Nanobody substitutions against a bacterial AbiEii/AbiGii family toxin

The target is a bacterial nucleotidyl transferase of the AbiEii/AbiGii toxin family: MRHPDWEKVVSAAARLQRHFPDAVLVGGTAASLHSGHRFSRDADHVLTDLRERFDEVLADLESVAGWKTARIRPPVLILGSLDGIETGIRQLVRCQPLETVEMSCRGERVVVPSLAETLRIKAVLILKRNALRDHVDFAALASSLGHDGTVEAMSSFDSLYPQENGQSATQQLLAQLANPLPGDLGQEGTRIFRGLAEDLQEWSAVRDRCKSVAVALFDGLSGPETFTESPSGRKAAQETKRSTGDD

The starting nanobody, numbered sequentially along its chain, is: QVQLVESGGGLVQAGGSLRLSCAASGLTVSDYHLGWFRQAPGKEREFVAAINILDVTLYADSVKGRFTISRDNSKNTQYLQMNSLKPEDTAVYYCAASRLGISESPKQWPYWGQGTQVTVSS

All structures and outcomes here are computed rather than measured, and real binding may differ.

The first step, p.Asn52Val + p.Leu54Phe in CDR2, is predicted to diminish binding greatly. In the starting design, Asn52 hydrogen-bonds to the backbone of target Leu33, while Leu54 rests against target Trp6 and Gly36. The variant cannot be docked reliably, so there are no new contacts to read. Valine has no polar side-chain group to make that bond, but with two substitutions together we cannot assign the blame.

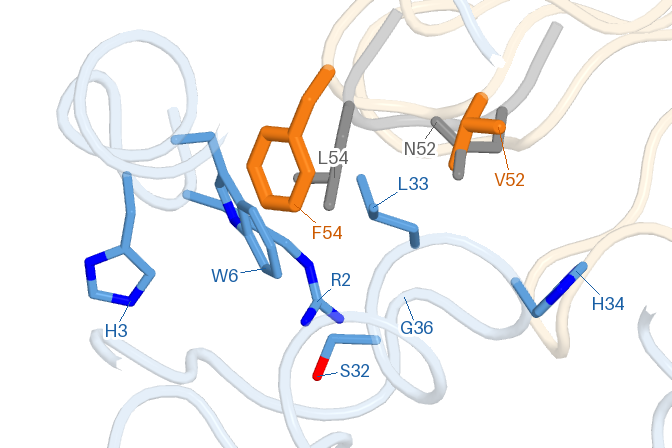
Binder p.Asn52Val + p.Leu54Phe near target Trp6, Leu33 and Gly36, with old side chains gray, new ones orange and target residues blue. These views use one predicted model apiece and draw its polar contacts as dashes; the description keeps to bonds found in a majority of the models.

Next, p.Ser103Lys in CDR3 is strongly disfavored by the calculation. The serine hydrogen-bonds to the backbone of target Ser144, and with lysine the complex has no trustworthy arrangement. A long, charged side chain may be hard to accommodate beside target Leu115. The starting design remains the parent.

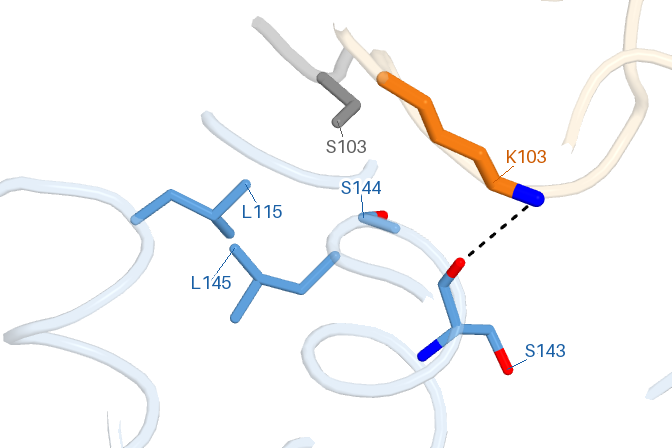
Binder p.Ser103Lys with target Leu115, Ser144 and Leu145.

With p.Thr57Ser in CDR2, the nanobody is expected to be a stronger binder. Thr57 pairs backbone to backbone with Ser104, on a strand of the target. Serine keeps this pairing and adds a side-chain hydrogen bond to the same backbone, perhaps because shedding the methyl group lets it settle more comfortably. The gain comes despite a lost salt bridge between binder Arg99 and target Glu198. This variant becomes the parent.

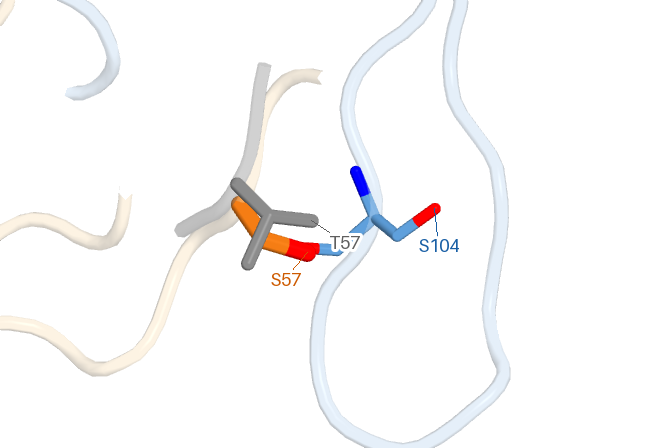
Binder p.Thr57Ser beside target Ser104.

On that background, p.Leu54Phe alone is predicted to boost binding. The parent's leucine now contacts only target Trp6, whereas phenylalanine reaches both Trp6 and Gly36. A flat ring plausibly covers more of the surface offered by a tryptophan and an exposed glycine backbone. Phe54 is carried forward, and suspicion for the first step shifts toward Val52.

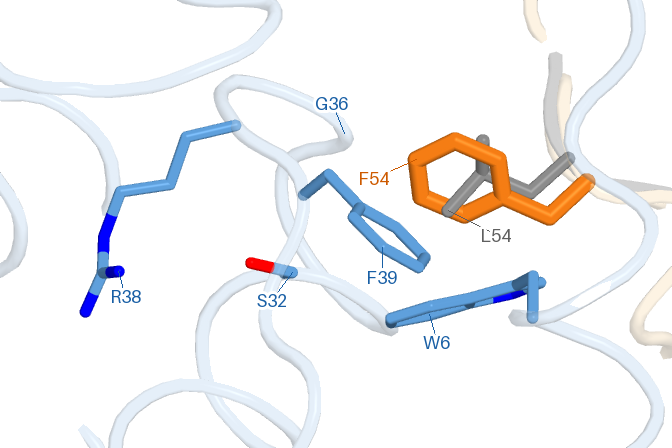
Binder p.Leu54Phe among target Trp6, Gly36 and Phe39.

The calculation disfavors p.Ile53His + p.Lys107Arg. In CDR2, His53 preserves the isoleucine's contact with target Gly36 and adds a hydrogen bond to its backbone. In CDR3, Lys107 only grazes target Asp148, and arginine finds no lasting partner. Binder Ile102 gains packing against target His34 and Met103, while binder Gln108 loses its hydrogen bond to the backbone of target Ser144. These mixed changes do not clearly explain the setback, and neither substitution is kept.

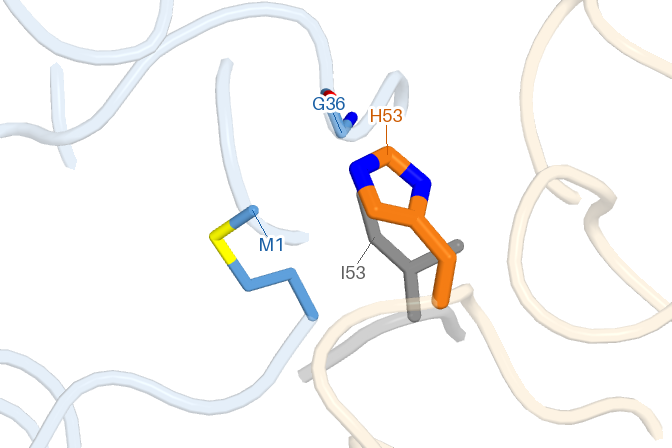
Binder p.Ile53His with target Met1 and Gly36.

The pair p.Ile53Gln + p.Leu100Tyr is expected to give a weaker binder than the parent. Gln53 trades packing on target Gly36 for a backbone-directed hydrogen bond. In CDR3, Tyr100 retains the main-chain bond that leucine makes to target Ser144 and also leans on Ser143, but the Gln108 bond again disappears. Polar groups pay for leaving water, so a new hydrogen bond need not be a net gain. That may apply to both replacements of Ile53, although neither is tested alone.

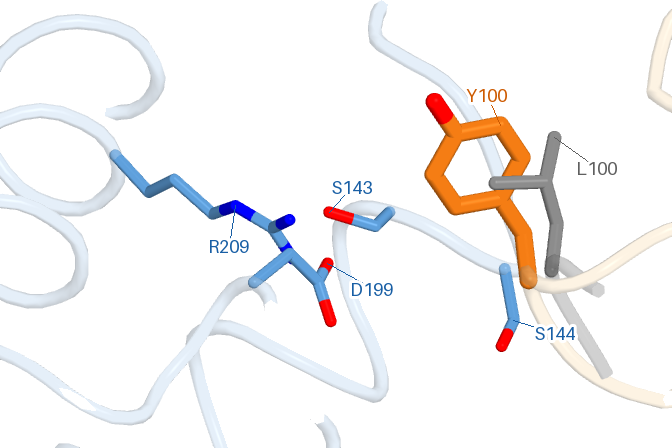
Binder p.Leu100Tyr near target Ser143 and Ser144.

The step p.Ser57Gly leaves predicted binding about the same. Glycine keeps the backbone pairing with target Ser104 and gives up the side-chain bond, while binder Ile102 picks up contact with target His34. The serine hydroxyl thus looks dispensable, and its advantage over threonine may owe more to its smaller size. The parent retains Ser57.

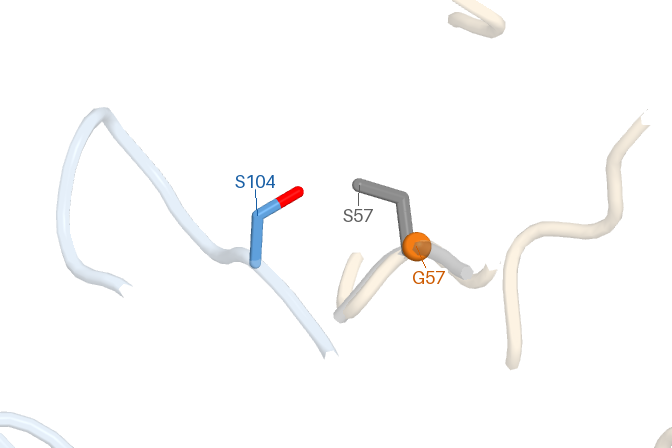
Binder p.Ser57Gly beside target Ser104.

Introducing p.Asn52Trp is expected to make a far weaker binder. The asparagine that bonds to the backbone of target Leu33 gives way to a large indole, and no dependable complex emerges. Taken with the valine variant, this suggests that the position needs a compact polar group, which neither replacement supplies.

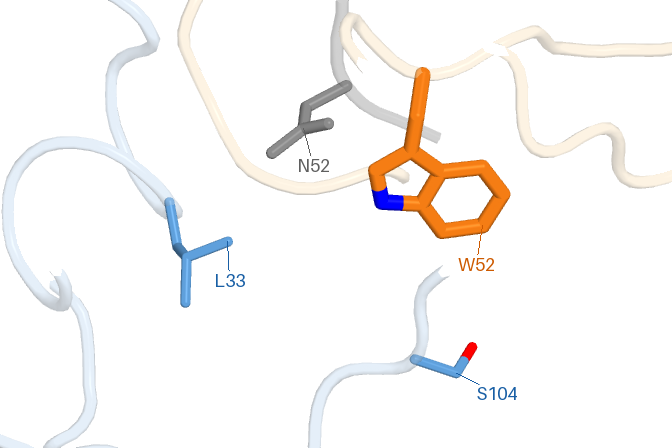
Binder p.Asn52Trp with target Leu33 and Ser104.

Further along CDR2, p.Val56Leu is predicted to diminish binding. Valine sits in a hydrophobic patch formed by target Leu33, Met103 and Cys105. Leucine touches all three and extends to Val10, so lost contacts are not the explanation. Possibly the patch is already well filled, and the longer side chain fits only with strain. Val56 stays.

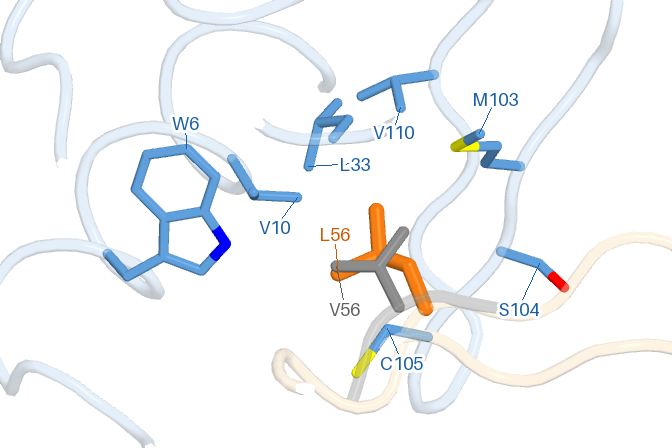
Binder p.Val56Leu among target Val10, Leu33, Met103 and Cys105.

In CDR3, p.Ile102Trp is heavily disfavored by the calculation. Ile102 makes a main-chain hydrogen bond with the backbone of target His34, and the tryptophan variant has no reliable binding geometry. Tryptophan could make the same bond in principle, so the likelier problem is bulk that keeps the two backbones apart.

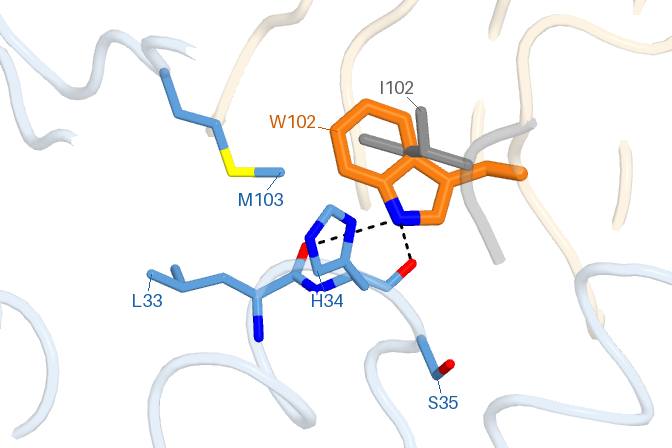
Binder p.Ile102Trp near target Leu33, His34 and Met103.

Combining p.Val56Ala + p.Leu100Gly yields what is expected to be a weaker binder. Ala56 still touches target Leu33 and Cys105 but no longer reaches Met103. Gly100 keeps the bond to target Ser144 and adds a backbone pairing with it. Elsewhere, binder Phe54 gains contact with target Arg38 and binder Leu58 with target Met103, while Gln108 loses its bond to Ser144. An underfilled patch or a more flexible CDR3 could each be responsible, and the parent is unchanged.

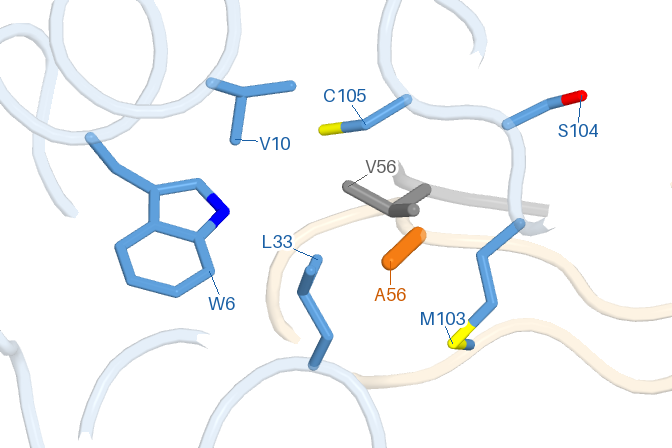
Binder p.Val56Ala among target Leu33, Met103 and Cys105.

For p.Gly101His, the prediction is sharply diminished binding. This CDR3 glycine just brushes target His34, Ser35 and Ser144, and with histidine the nanobody cannot be placed with confidence. Such light contact need not mean spare room. Glycine may be what lets the loop pass between these helical segments, or adopt the necessary backbone angles.

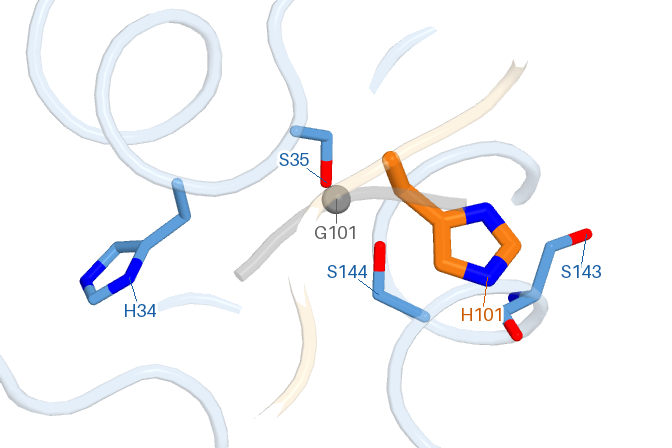
Binder p.Gly101His with target His34, Ser35 and Ser144.

Back in CDR2, the calculation strongly disfavors p.Leu58Phe. Leucine lies against target Val101, on the strand that pairs with binder Ser57, whereas phenylalanine leaves the binding mode unresolved. Both are hydrophobic, so shape is the probable issue: a rigid ring may not fit so close to the paired backbones.

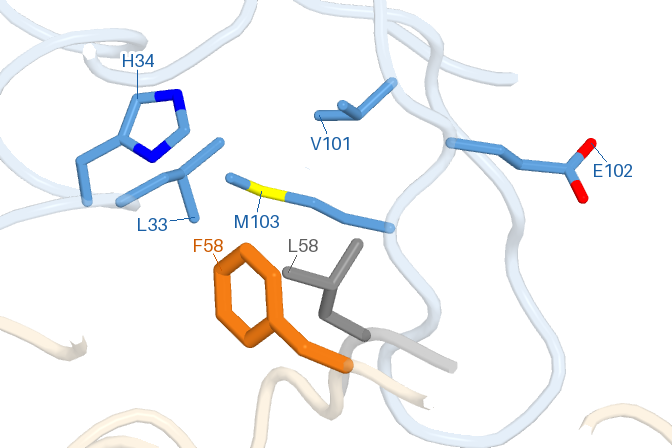
Binder p.Leu58Phe near target Val101, Glu102 and Met103.

The step p.His33Leu + p.Gln108Tyr is expected to produce a much weaker binder. His33 in CDR1 hydrogen-bonds to the backbone of target Ser35. Gln108 in CDR3 bonds to the backbones of target Ser143 and Ser144 and contacts Leu145. The variant gives no credible complex. Leucine cannot replace the histidine's bond and tyrosine has a very different reach from glutamine, but their effects cannot be separated.

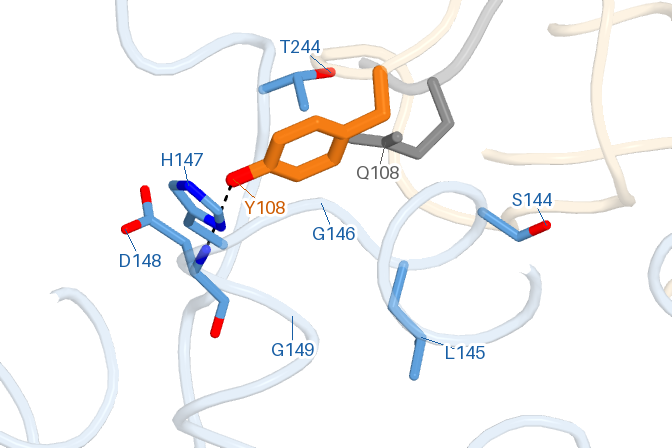
Binder p.Gln108Tyr near target Ser144, Leu145 and Gly146.

With p.Ser57Arg, predicted binding falls steeply. The backbone pairing with target Ser104 survives, the side-chain bond goes, and binder Gln108 switches its hydrogen bond from target Ser144 to Leu145. Glycine loses the same side-chain bond without penalty, so the cause is more likely arginine's size, or its positive charge near target Arg106. Ser57 is retained.

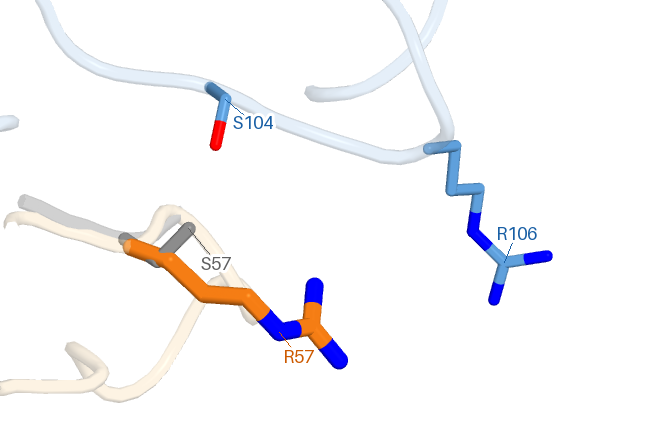
Binder p.Ser57Arg with target Ser104 and Arg106.

The pair p.Asp55Gly + p.Ser103Asn is predicted to boost binding. In CDR2, Asp55 only skims target Ser104, Cys105 and Arg106, and glycine stays lightly in touch with the first two. In the parent, binder Ser103 has only marginal contact with target Leu115 and Ser144, whereas asparagine packs against the former and hydrogen-bonds to the backbone of the latter. Binder Phe54 also gains contact with target Phe39. Glycine may relax the CDR2 turn, and asparagine may offer reach without lysine's length and charge, but neither can be credited alone. Gln108 loses its Ser144 bond here too, making that loss a doubtful explanation for earlier setbacks. Both substitutions are kept.

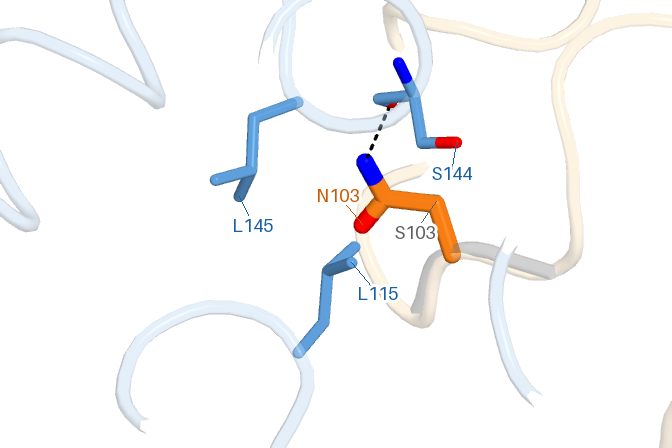
Binder p.Ser103Asn with target Leu115, Ser144 and Leu145.

The best design overall carries p.Leu54Phe + p.Asp55Gly + p.Thr57Ser + p.Ser103Asn. Its interface is modelled with confidence, and it is expected to be a far stronger binder than the starting nanobody.

Its sequence is: QVQLVESGGGLVQAGGSLRLSCAASGLTVSDYHLGWFRQAPGKEREFVAAINIFGVSLYADSVKGRFTISRDNSKNTQYLQMNSLKPEDTAVYYCAASRLGINESPKQWPYWGQGTQVTVSS

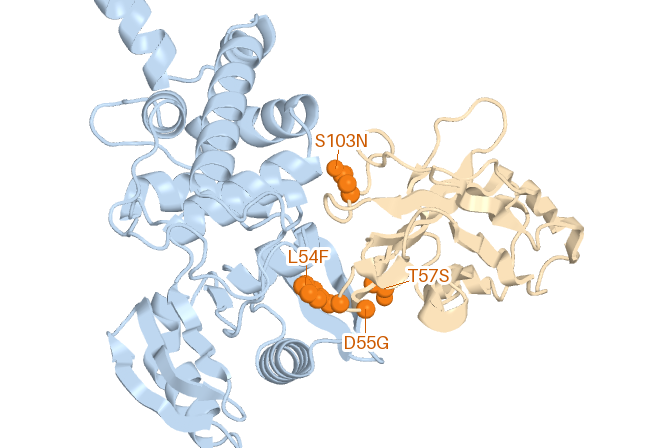
The whole final complex, with the target pale blue, the binder pale orange and side chains that differ from the start as orange spheres.

The predictions favor a binder that closely follows this target's exposed backbone. Binder His33, Asn52 and Ile102 hydrogen-bond to the main chain of target Ser35, Leu33 and His34, respectively. Binder Ser57 pairs with the strand at target Ser104, and binder Leu100 and Asn103 engage target Ser144. On the binder, position 52 appears to need a compact polar side chain and position 57 serine or glycine. Asparagine at 103 is favored in company with glycine at 55.

Around these bonds, the models prefer hydrophobic groups of well-matched size: phenylalanine at binder position 54 against target Trp6, Ser32, Gly36 and Phe39, valine at 56 against Leu33, Met103 and Cys105, and leucine at 58 against Val101. Binder Ile53 on target Gly36 and binder Gln108 on target Leu145 complete the packing, and framework Lys64 forms a salt bridge with target Glu102, though it is never varied. The calculations argue against bulky rings at binder positions 52, 58, 101 and 102, long positive side chains at 57 and 103, and leucine at 56. Here, extra contacts alone do not ensure better predicted binding.